# Designing a minibinder around a strand tyrosine

A tyrosine stands out on the face of this target. It sits on a strand, with serine and alanine before it and arginine and glycine after it, so a binder here meets an aromatic ring, small side chains and a positive charge within a few residues. Acidic and greasy residues lie nearby.

The target is a monooxygenase from Actinomycetota, possibly one domain of a longer protein. The binder is a 94-residue minibinder.

Target sequence: MSARVSRSVVGIEMMAGEEADAIVAAVLQDVPDASVVPMPGLVLLDVPDRMVIHASAVSEHLGRDWDSRDLNQVVSAYRGYFSRWDDEQVVLSWDPDDQGDASHV

Starting binder sequence: SRRRERLIEEYARLLKRRYRVVRPRFPGRPHLKVSSPGAEVYFSFMGDRPDPGTPSAPGVVGINLNLIEALIRDPRLRREYFTEQIRRAAREAR

The two are predicted to dock like this:
Amino acid sequence: MSARVSRSVVGIEMMAGEEADAIVAAVLQDVPDASVVPMPGLVLLDVPDRMVIHASAVSEHLGRDWDSRDLNQVVSAYRGYFSRWDDEQVVLSWDPDDQGDASHV
Amino acid sequence: SRRRERLIEEYARLLKRRYRVVRPRFPGRPHLKVSSPGAEVYFSFMGDRPDPGTPSAPGVVGINLNLIEALIRDPRLRREYFTEQIRRAAREAR
Repeated sequence: MSARVSRSVVGIEMMAGEEADAIVAAVLQDVPDASVVPMPGLVLLDVPDRMVIHASAVSEHLGRDWDSRDLNQVVSAYRGYFSRWDDEQVVLSWDPDDQGDASHV
Repeated sequence: SRRRERLIEEYARLLKRRYRVVRPRFPGRPHLKVSSPGAEVYFSFMGDRPDPGTPSAPGVVGINLNLIEALIRDPRLRREYFTEQIRRAAREAR
């Protein structure tokens, strides 16, 4: 018998709008198969294992600078652990040591 | 905060109408354990600030209280919102 398989989905639920659309687009760049479910007033974004939101990608899609702290004004619910939340990346996973994508500096 | 605790107690009373609700006494989190046949969900309520260090685990749903209170003002719709959160968490835990 192989190792146990667990679907470790992480997800955020966001207030529908321009910022949520930019965040969805930014995540889809890295995970084209992310689950995106629109609902009245909300959008649900789920990915397997981990979600990395690159602030530069969000800003590009939004057409202006996005402050990652503004995510707290948009996210209404989440499933995962925010292992990194700085001006470059917001990371949601089940590993508290997950520092996101390798630094590109 | 005192406001967050009051709201959590209000939501606990609301959910007890349909679910078994317990306040876990662990430091920090989670704030509510909610169960029904086939589902067990823990809620961790976030409120007033970005909090990247808030621990979570499978079966735990983080809720942004300030945003939910602002977006959903009708108490009936709030109850429906939490019911849907429980249903989603139950589907994903299976």

The tyrosine is the target's Tyr78. Around it lie the target's Glu13, Met15, Met39, Leu42, Asn72, Val75, Ser76, Arg79 and Tyr81. Every structure and every outcome described here was computed by a model; none was measured in a laboratory. At each step, changes were made to the best design so far, the parent sequence, and were kept only if the prediction improved. The starting binder had no reliably predicted placement on the target, so its contacts are unknown.

## Asp51Gln/Glu92Asp

This pair was predicted to be neutral, and the parent sequence stayed as it was. Asp51Gln removed a negative charge from a binder loop, while Glu92Asp kept the charge on the third helix but shortened the side chain that carries it. Neither version had a dependable pose, so the contacts cannot say why so little changed.

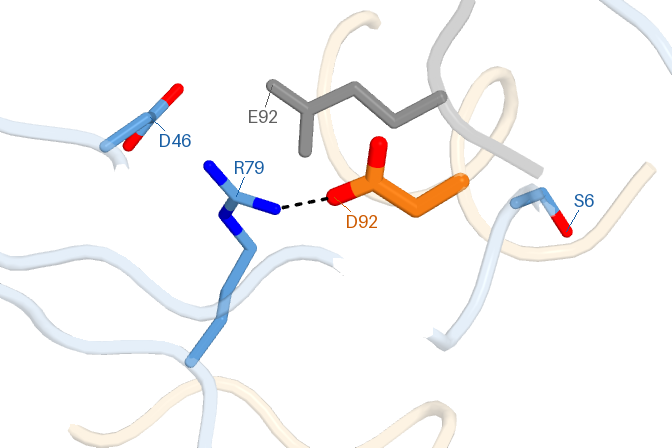
Glu92Asp in close-up, with the old side chain in gray, the new one in orange and the target's Ser6, Asp46 and Arg79 in blue. Here and below, any dashes link polar atoms that lie close in one sampled model; only those that persist from model to model count as bonds in the text.

## Gly53Val/Ser56Met

With these two loop changes, the design was a poorer predicted binder, and both were dropped. Valine gave position 53 a branched side chain where glycine has none, and methionine replaced a small polar serine with a longer, greasy one. One possible reason is that the added bulk did not suit the loop, but no trustworthy contacts were available to test that.

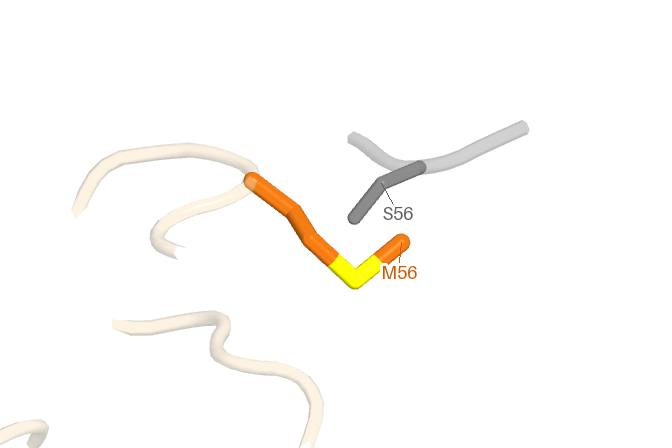
Ser56Met in close-up, with the old binder laid onto the new pose and no target residue close enough to be drawn.

## Thr54Val/Gly62Leu

The predicted effect was negative, so the parent sequence was unchanged. Thr54Val swapped a loop hydroxyl for a methyl group, and Gly62Leu put a large greasy side chain on the binder's fourth strand. Both changes made the surface less polar, which may have counted against them. The pose was again too uncertain to show which mattered more.

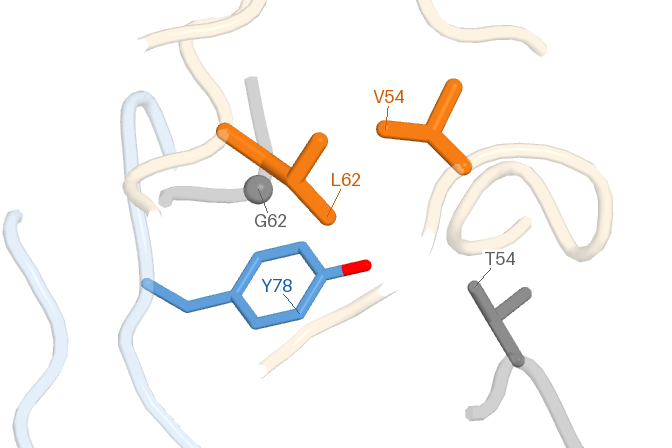
Gly62Leu and Thr54Val in close-up, with the target's Tyr78.

## Ala57Val/Leu67Lys/Leu71Met

This trio was predicted to impair binding and was not kept. Ala57Val enlarged a loop residue. On the second helix, Leu67Lys exchanged a greasy side chain for a charged one, and Leu71Met kept the greasy character in a more flexible form. The lysine is the sharpest chemical break of the three and a reasonable suspect, but the changes were never separated and no confident contacts were seen.

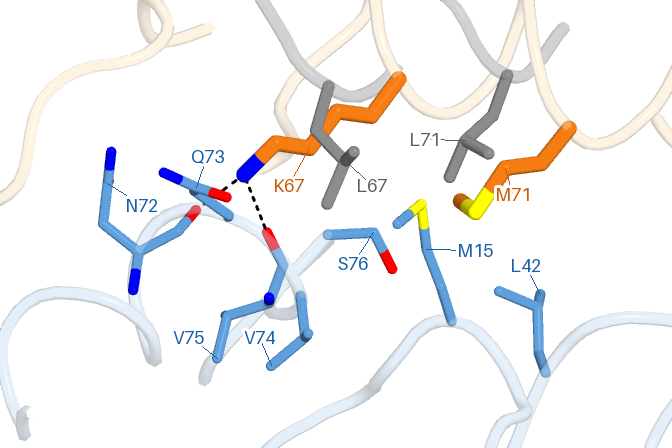
Leu67Lys and Leu71Met in close-up, with the target's Met15, Leu42, Asn72, Gln73, Val74, Val75 and Ser76.

## Val61Phe/Gly62Asp/Asn64Gln

Here, too, the design was expected to be a weaker binder, and the parent sequence stood. All three changes fell on the fourth strand: an aromatic ring for valine, a negative charge for glycine, and a longer amide for asparagine. With three neighbors altered together and no reliable pose, the blame cannot be assigned to any one of them.

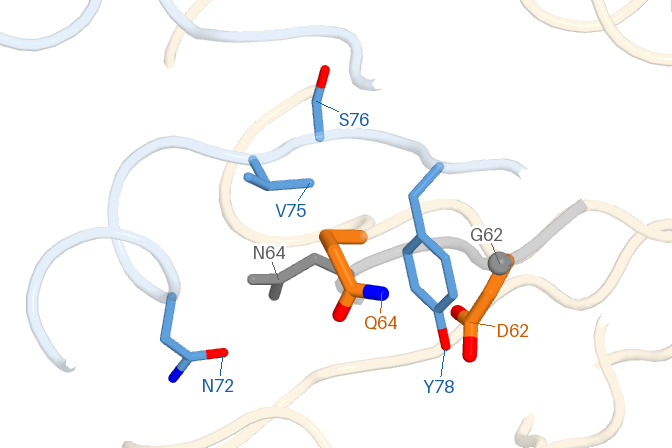
Asn64Gln and Gly62Asp in close-up, with the target's Asn72, Val75, Ser76 and Tyr78.

## Thr54Ser/Gly62Gln

This pair was predicted to improve binding by a large margin, and it became the new parent sequence. It also brought the first confident pose. Gln62 packed against the target's Tyr78, and the two residues shared a backbone-to-backbone hydrogen bond. Ser54 only grazed the same tyrosine. Glutamine is polar without being charged, unlike the leucine and aspartate tried earlier at position 62, and that may suit this spot. Still, Thr54Ser came along with it, so the gain belongs to the pair.

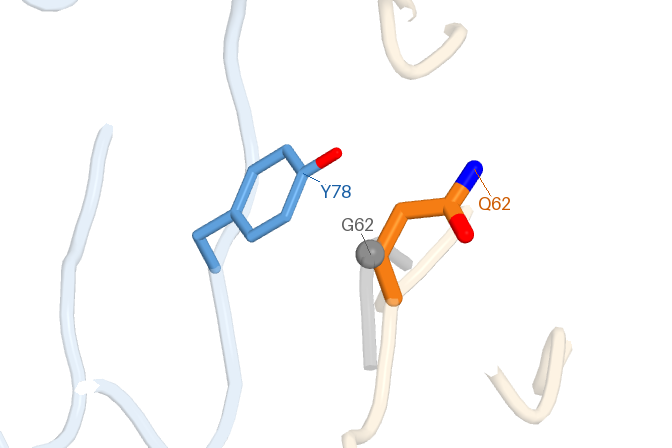
Gly62Gln in close-up, with the target's Tyr78.

## Ser56Pro

Made alone, this change was expected to give a much weaker binder, and it was rejected. In the parent, Ser56 sat in a loop and made only slight contact with the target's Gly80, Tyr81 and Trp94. With proline there, the confident pose disappeared. Proline is rigid and lacks serine's hydroxyl, so either loss may have hurt, though such light contacts do not fully explain so large a drop.

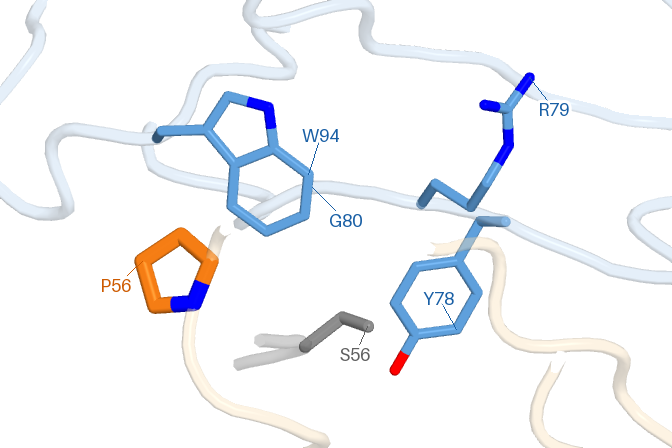
Ser56Pro in close-up, laid onto the parent's pose, with the target's Tyr78, Arg79, Gly80 and Trp94.

## Met46Phe/Pro50Val/Ile86Met

The predicted effect was positive, and all three changes were carried forward. On the third strand, Phe46 kept the contact with the target's Tyr78 that Met46 had made. In the loop, Pro50 had touched the target's Val75 and Tyr78; Val50 kept both, added Asn72, Phe82 and Trp85, and made a hydrogen bond to Asn72 through its own backbone. Position 86, on the third helix, had no steady target contact before or after. A salt bridge between the binder's Arg88 and the target's Glu13 was lost. The wider greasy contact at Val50 is a likely contributor, but the changes were not tested apart.

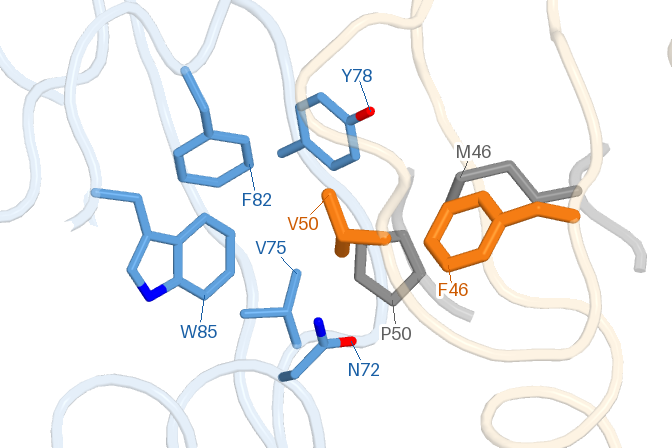
Pro50Val and Met46Phe in close-up, with the target's Asn72, Val75, Tyr78, Phe82 and Trp85.

## Arg49Lys/Ser56Ile

This pair was predicted to be strongly deleterious, and the parent sequence was retained. Arg49 had packed against the target's Asn72. Ser56 had touched the target's Tyr81 while its side chain formed a hydrogen bond to the backbone of Gly80. No confident pose survived. Isoleucine's side chain cannot make that hydrogen bond, which may be part of the answer, while lysine at least preserved the positive charge at 49.

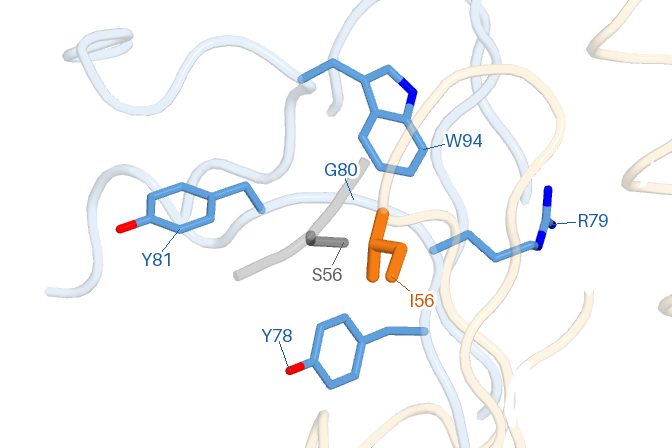
Ser56Ile in close-up, laid onto the parent's pose, with the target's Tyr78, Arg79, Gly80, Tyr81 and Trp94.

## Phe82Leu

Trimming this ring made the design a far poorer predicted binder, so phenylalanine stayed. The binder's Phe82, on the third helix, had no steady contact with the target, and the confident pose was lost without it. Interface contacts therefore do not explain the result. The large aromatic side chain may instead help support the binder's own structure.

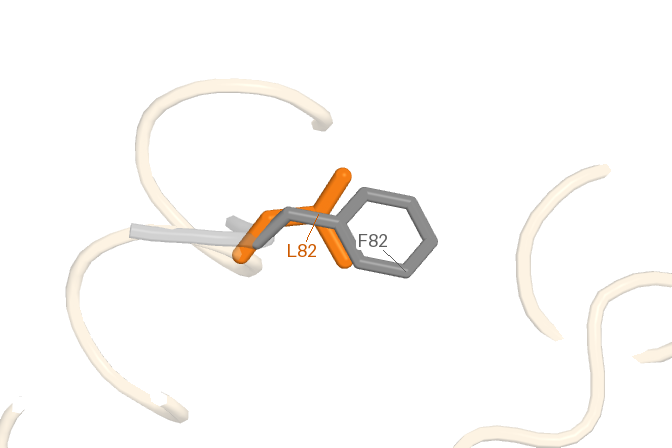
Phe82Leu in close-up, laid onto the parent's pose, with no target residue close enough to be drawn.

## Gln85Leu

This change was predicted to be neutral and was not adopted. Gln85, on the third helix, had made a hydrogen bond to the target's Glu13. Leu85 cannot do that with its side chain, and only brushed Glu13 and Ala77. Val50 also lost its packing on the target's Asn72 and Val75. That these losses cost nothing overall is not explained by the contacts.

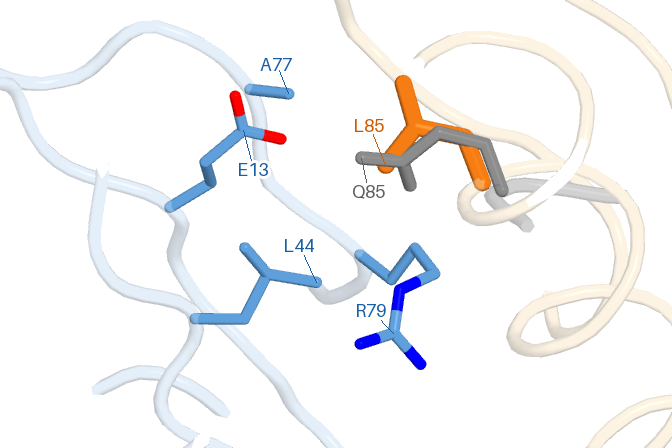
Gln85Leu in close-up, with the target's Glu13, Leu44, Ala77 and Arg79.

## Gly53Asn

Binding was predicted to be essentially unchanged, and glycine remained. Position 53 made a glancing contact with the target's Tyr81 both before and after, so the polar side chain gained nothing visible. As in the previous step, Val50 no longer packed on Asn72 and Val75, again without a predicted penalty.

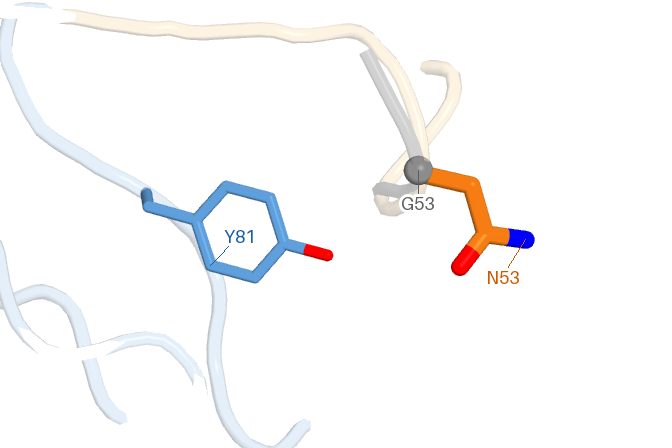
Gly53Asn in close-up, with the target's Tyr81.

## Gln62Leu/Tyr81Ile/Arg91Gln

Together these were expected to produce a much weaker binder, and none was kept. Gln62 had packed on the target's Tyr78 and paired with it through the backbone. The binder's Tyr81, on the third helix, had made a hydrogen bond to the target's Glu13 and packed on Glu13 and Leu42. Arg91 had no steady contact. The confident pose vanished. Isoleucine's side chain cannot replace tyrosine's hydrogen bond to an acid, a plausible part of the loss, but leucine at 62 may have contributed as well.

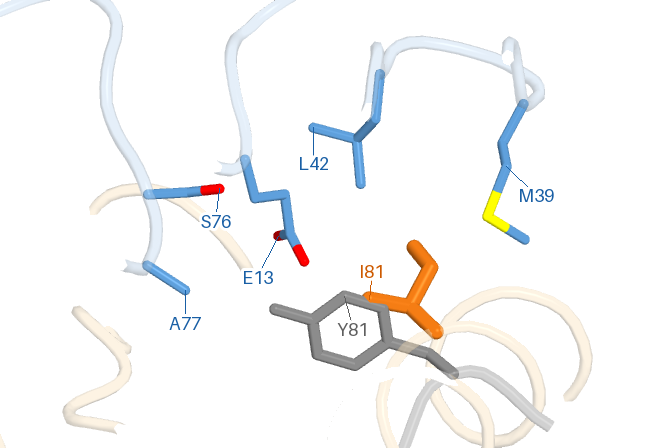
Tyr81Ile in close-up, with the target's Glu13, Met39, Leu42, Ser76 and Ala77.

## Ile72Tyr

This single change made a better predicted binder and entered the parent sequence. Ile72, in the loop after the second helix, had packed only on the target's Leu42. Tyr72 kept that contact, added Pro40, and used its side chain for a hydrogen bond to Pro40's backbone. Tyrosine offers both a greasy ring and a polar group, which probably suits this mixed spot. Nearby, Leu67 gained contact with Met15, Leu71 moved from Met15 to Leu42, and the Arg88 salt bridge with Glu13 returned.

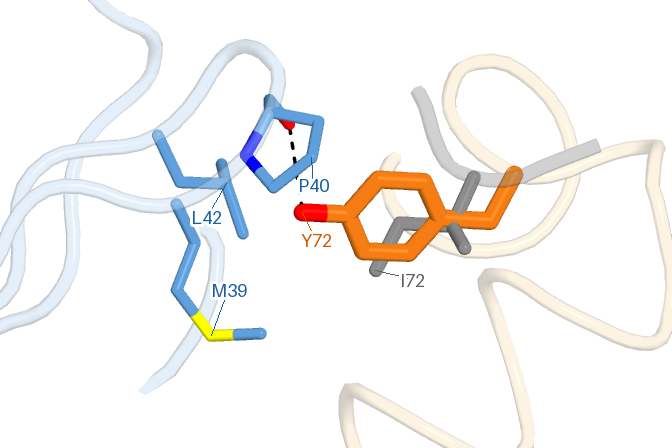
Ile72Tyr in close-up, with the target's Met39, Pro40 and Leu42.

## Phe46Trp/Pro55Leu/Ile63Asn

The predicted effect was strongly negative, and the parent sequence held. Phe46 had packed on the target's Tyr78, Pro55 had lightly touched Tyr81, and Ile63 had done the same with Ser76 and Ala77. None of these contacts remained in a confident pose. Tryptophan may be too large where phenylalanine fits, but the other two changes could equally be responsible.

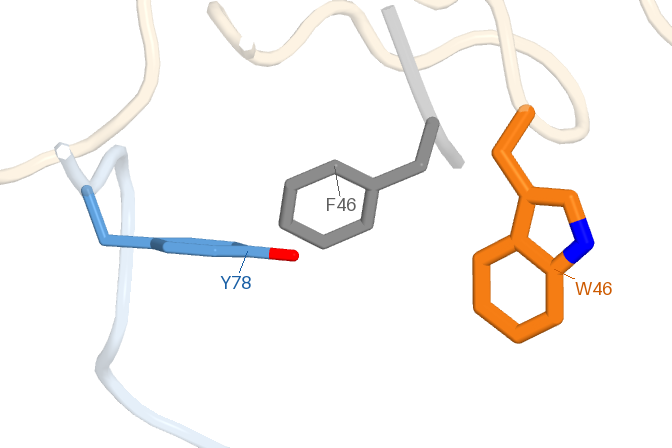
Phe46Trp in close-up, laid onto the parent's pose, with the target's Tyr78.

## Glu9Ala

Removing this charge was predicted to be neutral, and the change was not taken up. Glu9 lies on the first helix and had no steady contact with the target; neither did Ala9. A residue away from the interface can often be altered with little effect on binding, and that reading fits here.

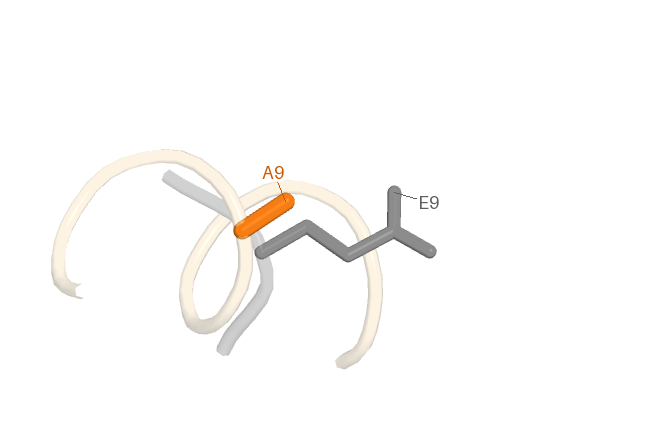
Glu9Ala in close-up, with no target residue close enough to be drawn.

## Leu67Val

Shortening this one side chain was predicted to impair binding severely, so leucine stayed. Leu67, on the second helix, had packed on the target's Met15 and Ser76. Val67 held no steady contact, and the whole pose shifted. Val50 lost Asn72, and the binder's Tyr81 lost Met39. Valine is just as greasy but smaller, so reach probably matters here as well as character.

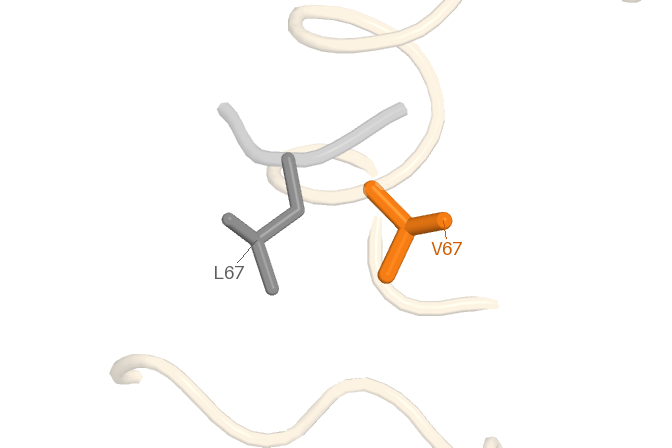
Leu67Val in close-up, with the old binder laid onto the new pose and no target residue close enough to be drawn.

## Tyr42Ser/Ser56Pro

This combination was a poorer predicted binder and was discarded. Tyr42, on the third strand, had no steady target contact, and neither did Ser42. Pro56 kept the packing on the target's Tyr81 and even added Trp94, so the visible contacts do not account for the decline. Losing a large aromatic at 42 may have disturbed the binder itself, but the two effects cannot be separated.

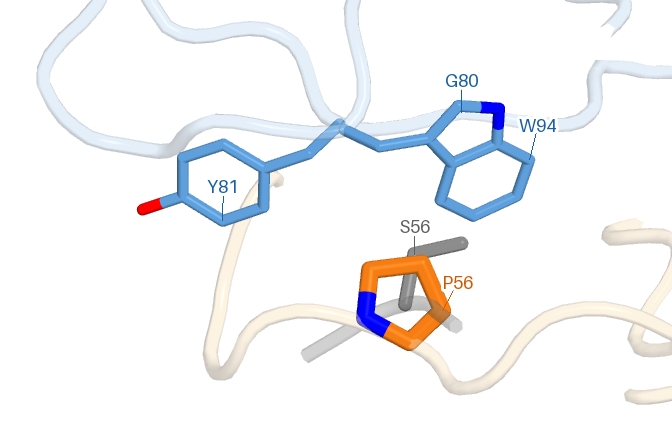
Ser56Pro in close-up, with the target's Gly80, Tyr81 and Trp94.

## Ile63Val/Tyr81Trp

The pair was expected to be a stronger binder, and both changes were carried forward. Val63 kept the same faint touch on the target's Ser76 and Ala77. Trp81 preserved the hydrogen bond to Glu13 and the packing on Glu13 and Met39, though it gave up Leu42, and Ser56 lost its packing on the target's Tyr81. Tryptophan is a larger aromatic that can still form a hydrogen bond, which may have helped, but its share of the gain was not isolated.

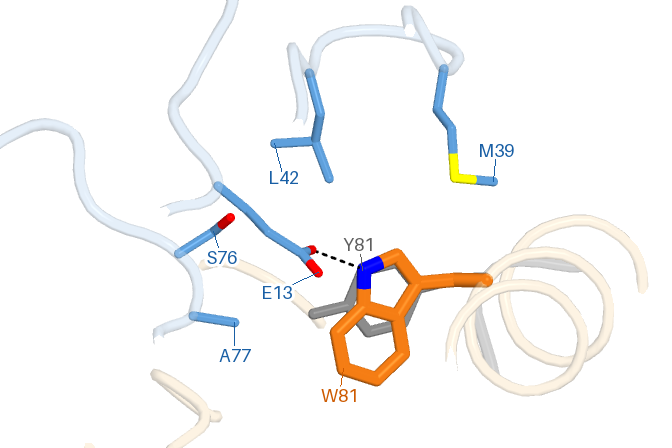
Tyr81Trp in close-up, with the target's Glu13, Met39, Leu42, Ser76 and Ala77.

## The best design

The design from that step was the best overall, and its predicted binding was far better than the starting binder's.

Final binder sequence: SRRRERLIEEYARLLKRRYRVVRPRFPGRPHLKVSSPGAEVYFSFFGDRVDPGSPSAPGVVQVNLNLIEALYRDPRLRREWFTEQMRRAAREAR

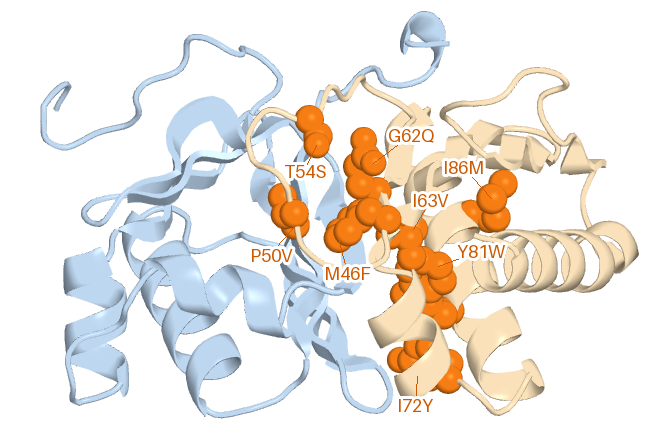
The whole final complex, with the target in pale blue, the binder in pale orange and the side chains that differ from the start as orange spheres.

## What this target wants from a binder

The predictions favor a binder strand lying beside the target's Tyr78. Position 62 does best with glutamine; leucine and aspartate appeared only in losing combinations. Phe46 and Val50 add greasy contact around the same tyrosine, though their gain came as part of a group.

The second helix needs greasy side chains. Leu67 has the clearest support, since valine alone was heavily penalized, and Leu71 packs beside it. Next to them, position 72 favors tyrosine, which pairs a ring with a polar group.

On the third helix, position 81 favors a large aromatic that can also bond to the target's Glu13. Arg88 and Glu92 match charges on the target, with salt bridges to Glu13 and Asp46 and to Arg79 respectively. Arg88 was never varied, and Glu92Asp was tested only in a neutral pair before any pose was reliable.

In the loop, keep Ser56: proline, isoleucine and methionine all fared worse, although only proline was tested alone. Keep the binder's Phe82 too, even though it does not steadily touch the target. Most of all, the predictions warn against shortening Leu67 or stiffening the loop at 56.